Client: Which surface of the target, acylphosphatase, does this nanobody cover?

Consultant: It covers a largely hydrophobic patch where a helix meets neighbouring strands, with polar and charged groups around the rim. Plausible as they may be, the structures and binding effects here are computed, not measured.

Client: The target is MFDFLSKKDRTPPALPQGTERRRYIITGQVQGVGFRYRARYAAQTLDLTGWVQNEDDGSVTLEVQGDPDKFISLFAMIQKSDYIQITGIRSKNIPPDPWERGFSVKGY

The starting nanobody, numbered sequentially along its chain, is QVQLQESGGGLVQAGGSLRLSCAASGNIASLSYVGWYRQAPGKEREFVAAILQKGLTMYADSVKGRFTISRDNAKNTVYLQMNSLKPEDTAVYYCASNGGSYWGQGTQVTVSS

The predicted pose of the binder on its target:
């Protein structure tokens, strides 16, 4: 069977100019308080891709990709919860992933 | 509804310091965040620093440890203290909130080598 009608792009789709990807390590009262689900909602609203995961040490790892001007808005949306208390953030730019299509909540 | 006005830019030698001000015409504490952005000639605008409504601060990697953002709610002003300035910090600096709905006119910072 020949794959003449493949919809799969043989090269990665071009990312919009200025797309960045950033990894955040977030500390505070951030687990068991709805952080991950608020992060997904915020990322979907802001058209950002990535993922969020609780870590065994009580921190949260958050990777986001998209328009870097939107990354602060994501944190502003997350922080609207009275139950979430962020006390520290470390961040690092990392290479974008042109194949990433959404925002995932990862397990524990 | 809230207007933002930048001030405090100027010429400074490398290694020097400047403090930028972002004055608001209304209640700055009601904004979800206030951020500083910059744009150098021929480059895209980039994030510099932000202070969120609950006081959390965030910085671009290129300025972390050198720049400090703060807010004075009584004066309706956000400050950006810029220390150890480098020529690559040369840009027009803008303060903004709410996804760019409240952009100021910008203030020029020029760092000579």
């Amino acid at each position: 069977m020949f794959d003449f009608l493949s919809k799969k792009d043989r090269t990665p789709p071009a990312l919009p100019q200025g797309t960045e990807r950033r990894r955040y390590i977030i500390t505070g009262q951030v687990q068991g308080v709805g952080f991950r689900y608020r992060a997904r909602y915020a990322a979907q609203t802001l058209d950002l891709t990535g993922w969020v995961q609780n870590e065994d040490d009580g921190s949260v790892t958050l990777e986001v990709q998209g328009d870097p001007d939107k990354f602060i808005s994501l944190f502003a949306m997350i922080q609207k919860s009275d139950y979430i208390q962020i006390t520290g953030i470390r961040s690092k730019n990392i290479p974008p992933d042109p194949w990433e299509r959404g925002f995932s909540v990862k397990g524990y | 509804q809230v207007q933002l006005q930048e001030s405090g830019g100027g010429l400074v030698q490398a290694g020097g310091s400047l403090r930028l001000s972002c004055a608001a015409s209304g209640n700055i504490a009601s904004l979800s965040y206030v951020g500083w952005y910059r744009q150098a000639p021929g480059k895209e605008r980039e994030f510099v620093a932000a202070i969120l409504q609950k006081g959390l601060t965030m910085y671009a990697d290129s300025v972390k440890g050198r720049f400090t953002i703060s807010r004075d709610n009584a004066k309706n002003t956000v400050y950006l203290q810029m220390n150890s300035l480098k020529p690559e910090d040369t840009a027009v600096y803008y303060c903004a909130s709410n996804g760019g709905s409240y952009w100021g006119q910008g203030t020029q910072v020029t760092v000579s080598s």

What does G99N in CDR3 do?

Consultant: The modelled interface improves. Neither glycine nor asparagine holds a contact with the target, and binder Y33 loses its packing against target S73, so the contacts don't explain the gain. G99N enters the running best.

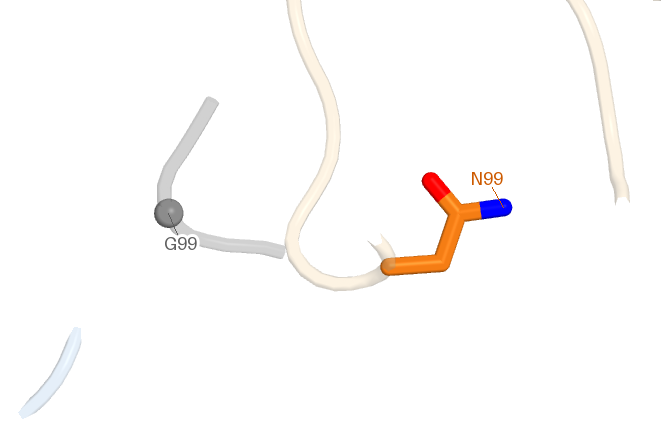
G99N, with the old binder overlaid on the new pose and no target residue near enough to draw; close-ups show old side chains gray, new ones orange and target residues blue. In every panel, a dashed line is a polar contact in that particular model; the text follows the consensus of the predictions, so the two can differ.

Client: How about Y33V in CDR1 with K54M in CDR2?

Consultant: The pair is predicted to destabilize the complex greatly, leaving no reliable pose. Y33 ordinarily lies against target I72, while K54 hydrogen-bonds to the backbone of target Q79 and S81. Valine has less reach and methionine lacks lysine's amine, but either substitution could be responsible.

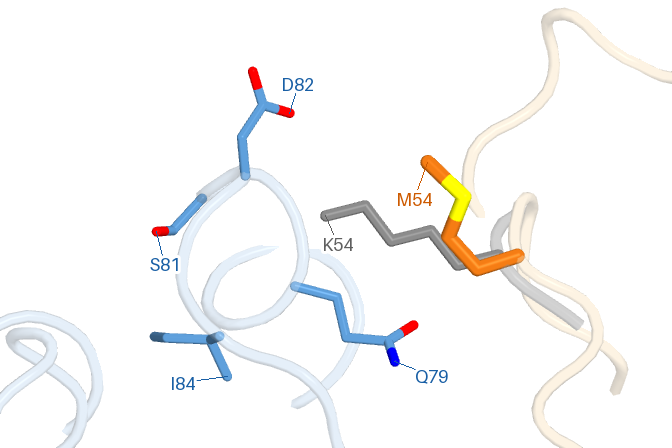
K54M overlaid on the earlier design's pose, near target Q79, S81, D82 and I84.

Client: And S32I in CDR1?

Consultant: It is predicted to bind much worse. Serine grazes target A76 and K80, isoleucine only A76. Binder L52 gains contact with A76, but K54 loses its bond to S81, and framework D61 its salt bridge to target R22. A branched, nonpolar side chain at this rim may shift the binder.

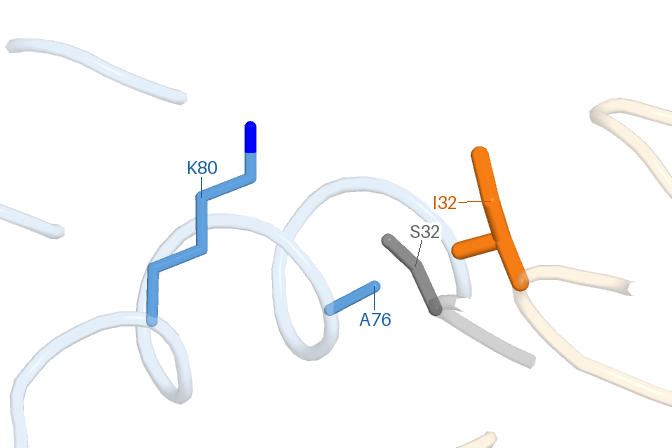
S32I beside target A76 and K80.

Client: What happens with L56Y in CDR2?

Consultant: The modelled interface deteriorates sharply. Leucine nestles against target Q79, I86 and I89. Tyrosine keeps the isoleucines but loses Q79, and the D61 bridge to target R22 disappears. The flat ring probably fits this hollow less well.

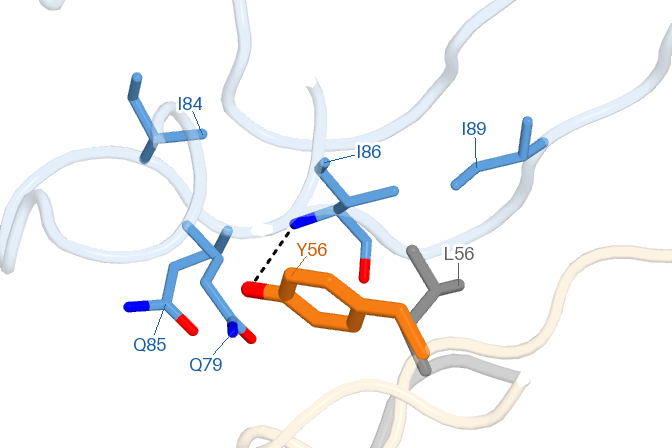
L56Y with target Q79, I84, Q85, I86 and I89.

Client: What about N98E and G100R, both in CDR3?

Consultant: Together they are predicted to stabilize the complex. Neither old residue has a lasting target contact. Now R100 lies against target D69 and forms a salt bridge with it, E98 brushes target S73, and binder L52 gains A76. The charge pairing is an appealing explanation, though the substitutions aren't separated. Both join the running best.

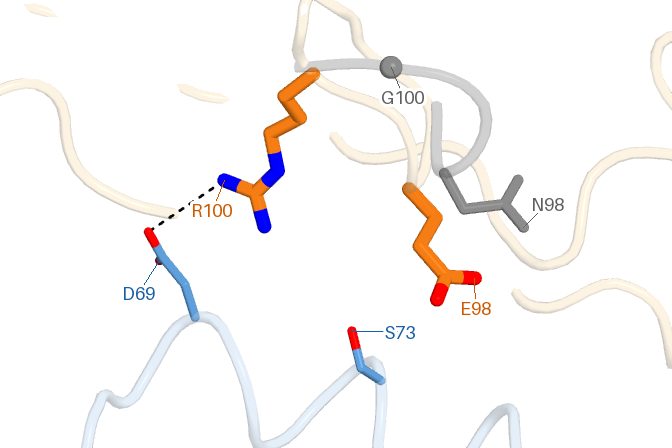
G100R and N98E with target D69 and S73, the old binder overlaid on the new pose.

Client: And G55N in CDR2?

Consultant: This is predicted to be helpful. Position 55 stays clear of the target, but its neighbours adjust: L52 reaches target I72, the Q53 backbone hydrogen-bonds to target Q79, and K54 trades a salt bridge with target D82 for a bond to the I84 backbone. Asparagine may favor a better-fitting loop shape. It is carried forward.

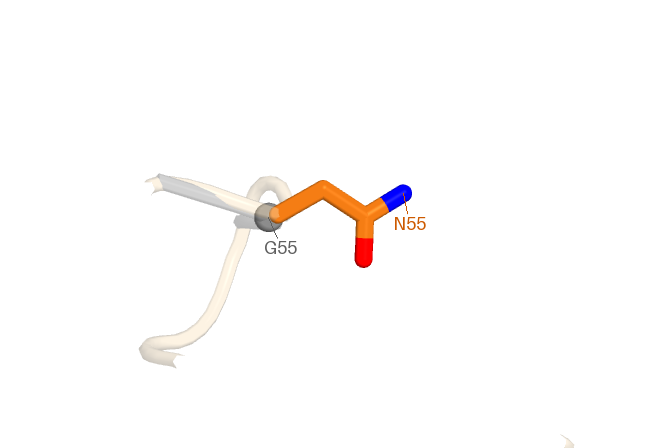
G55N, with no target residue near enough to draw.

Client: How does M58I in CDR2 fare with E98S in CDR3?

Consultant: That candidate is predicted to bind far worse. M58 rests against target Y24, I72 and F75; isoleucine exchanges Y24 for I89. E98 hydrogen-bonds to target S73 in the running best, whereas serine only skims it. The D61 bridge also goes. Shorter reach at either position could be the cause.

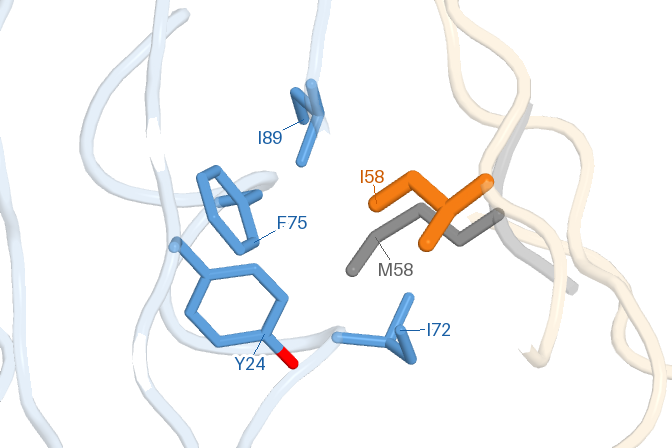
M58I among target Y24, I72, F75 and I89.

Client: What do L52R and L56F do in CDR2?

Consultant: They are predicted to be very harmful, and no trustworthy pose emerges. L52 normally covers target I72, F75 and A76, and L56 covers F75, Q79, I86 and I89. Burying a charge there is likely costly, and the ring may crowd the site, but their shares are unknown.

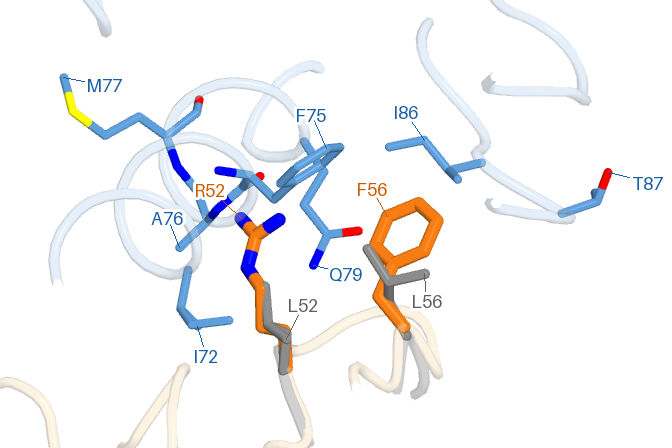
L52R and L56F overlaid on the earlier design's pose, with target I72, F75, A76, M77, Q79, I86 and T87.

Client: What about S32N in CDR1?

Consultant: It is predicted to be harmless, with essentially no change. Serine's light touch on target A76 gives way to a hydrogen bond with target K80, while binder Y33 loses its bond to S73. These may cancel, and the running best keeps serine.

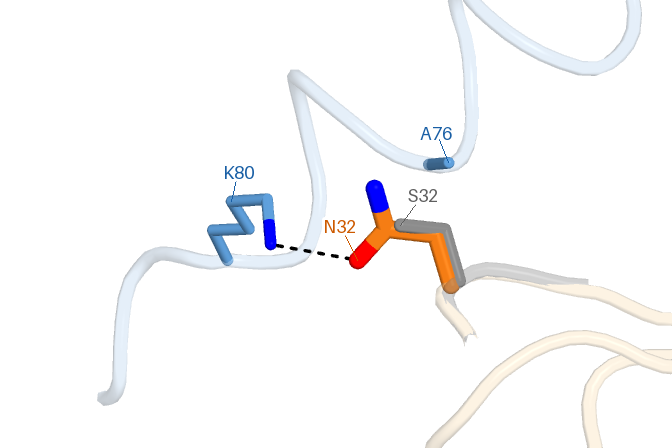
S32N beside target A76 and K80.

Client: And S32I with R100K in CDR3?

Consultant: The modelled interface deteriorates. Isoleucine grazes target A76 as serine does, but lysine fails to keep arginine's salt bridge to target D69. The binder also loses the Y33 bond to S73, the K54 bond to I84 and the D61 bridge. Since S32I is unfavorable alone in an earlier design, lysine can't simply take the blame.

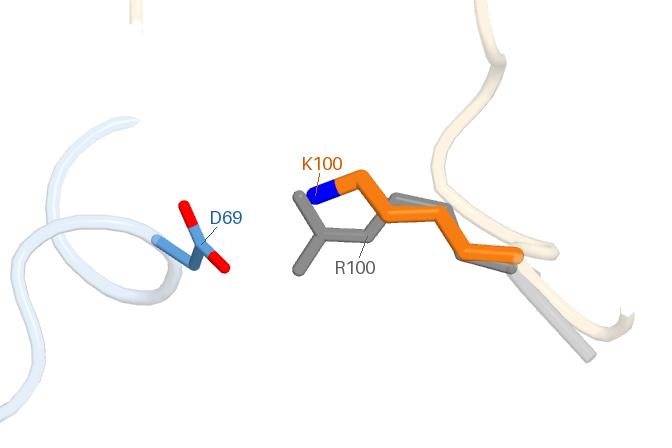
R100K beside target D69.

Client: How about S32R in CDR1 with L56I in CDR2?

Consultant: These are predicted to destabilize the complex severely. R32 presses against target A76 and gains a backbone bond to Q79, but brings positive charge near target K80. I56 retains only I86 of leucine's partners. Binder K54 regains D82, while the Y33 bond to S73, the Q53 bond to Q79 and the K54 bond to I84 vanish. Repulsion and poorer packing are both plausible.

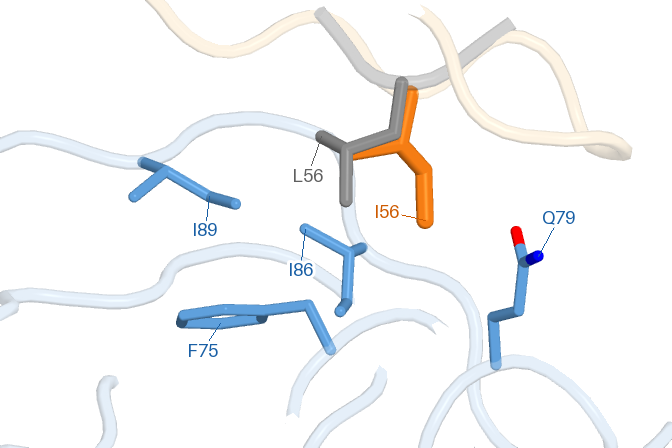
L56I with target F75, Q79, I86 and I89.

Client: What comes of Y33S in CDR1 with K54P in CDR2?

Consultant: The candidate is predicted to bind far worse, with no dependable placement on the target. Serine can't supply the ring that meets target I72. Proline lacks the amine suited to the backbone of target Q79, S81 and I84, and may distort the loop. Either change could suffice.

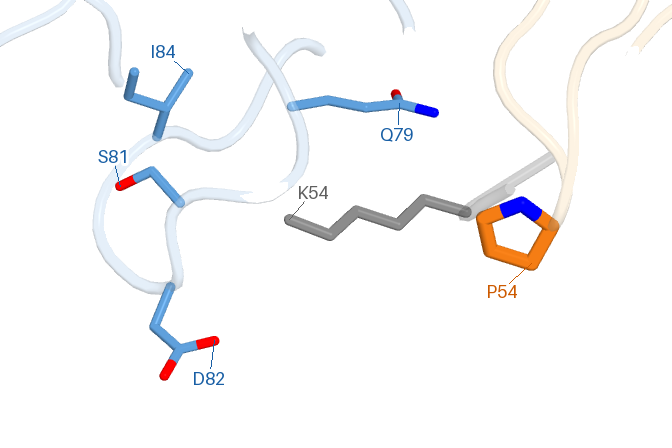
K54P near target Q79, S81, D82 and I84.

Client: And L52W in CDR2?

Consultant: On its own it is predicted to be highly harmful, again without a credible pose. Leucine fits against target I72, F75 and A76. Tryptophan is also hydrophobic, so shape and size presumably matter here as well as the absence of charge.

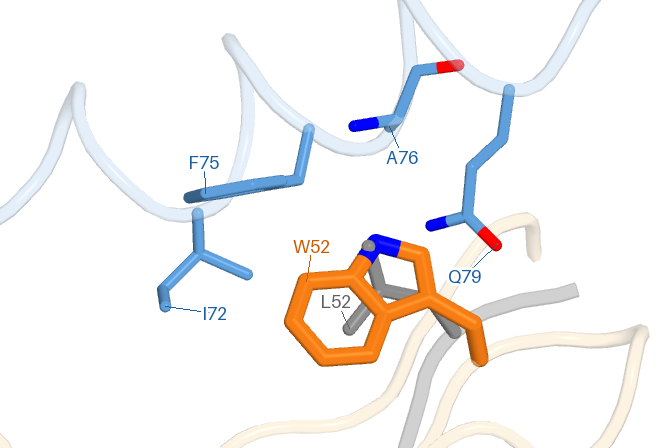
L52W with target I72, F75, A76 and Q79.

Client: What does Y33H do in CDR1?

Consultant: The modelled interface deteriorates greatly. Histidine still meets target I72 but drops the hydrogen bond to S73. Binder E98 loses S73 too, K54 its packing against Q79, and D61 its bridge, although framework K64 gains a bond to the target I89 backbone. Tyrosine's longer reach probably helps seat the binder.

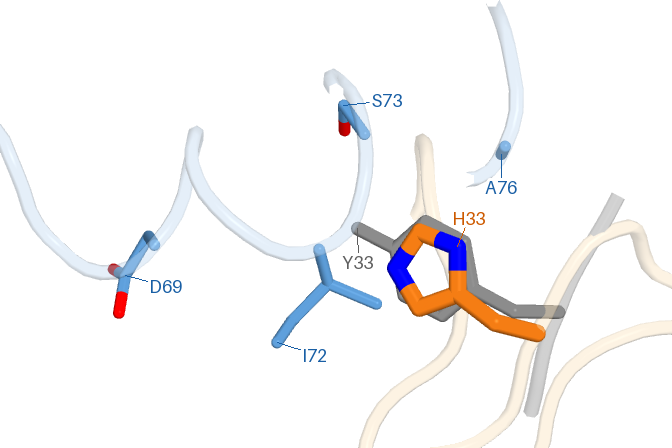
Y33H with target D69, I72, S73 and A76.

Client: How about L56W in CDR2?

Consultant: It is predicted to bind worse. Tryptophan keeps target Q79 and I86 but swaps F75 and I89 for I78 and I84. Binder S32, L52 and K54 make new contacts with Q79, yet L52 leaves I72 and A76, and Y33 loses its S73 bond. The bulk seems to pull the binder away from the hydrophobic centre.

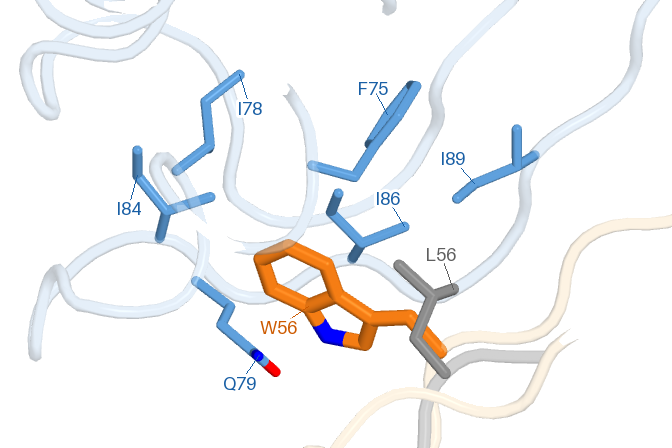
L56W among target F75, I78, Q79, I84, I86 and I89.

Client: And L56T?

Consultant: This is predicted to destabilize the complex. Threonine hydrogen-bonds to target Q79 and still touches I86, but gives up F75 and I89. Binder Y33 loses its S73 bond, L52 its I72 contact, and Q53 its Q79 bond. The new polar contact apparently can't replace leucine's packing.

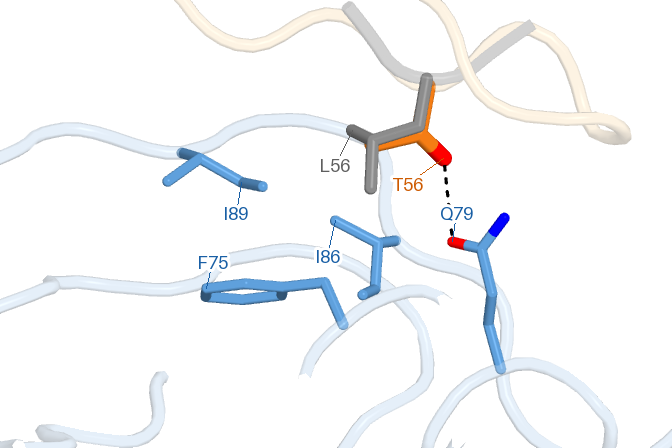
L56T with target F75, Q79, I86 and I89.

Client: Which design is best overall?

Consultant: The one carrying G55N, N98E, G99N and G100R. It is predicted to bind far better than the start, with a confidently modelled interface. Its sequence is QVQLQESGGGLVQAGGSLRLSCAASGNIASLSYVGWYRQAPGKEREFVAAILQKNLTMYADSVKGRFTISRDNAKNTVYLQMNSLKPEDTAVYYCASENRSYWGQGTQVTVSS

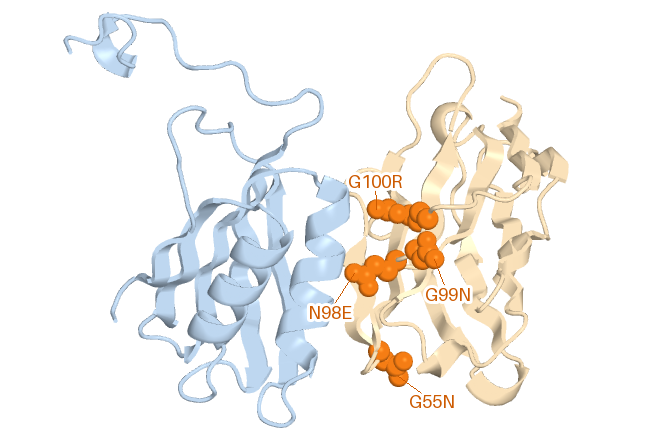
The whole final complex, target pale blue and binder pale orange, with side chains that differ from the start as orange spheres.

Client: So what does this target want from a binder?

Consultant: The predictions favor a closely fitted hydrophobic core over target I72, F75, A76, I86 and I89: leucines at binder 52 and 56, supported by F47, A50 and M58, with tyrosine at 33 providing both packing and a bond to target S73.

Around it, they favor lysine at binder 54 facing the target's loop backbone, arginine at 100 for target D69, glutamate at 98 for S73 and aspartate at 61 for R22, though none of these is varied alone. Asparagine suits binder 55 and 99 without touching the target.

They argue against tryptophan at binder 52, large rings or threonine at 56, and histidine at 33. Binder 32 appears best kept small and polar.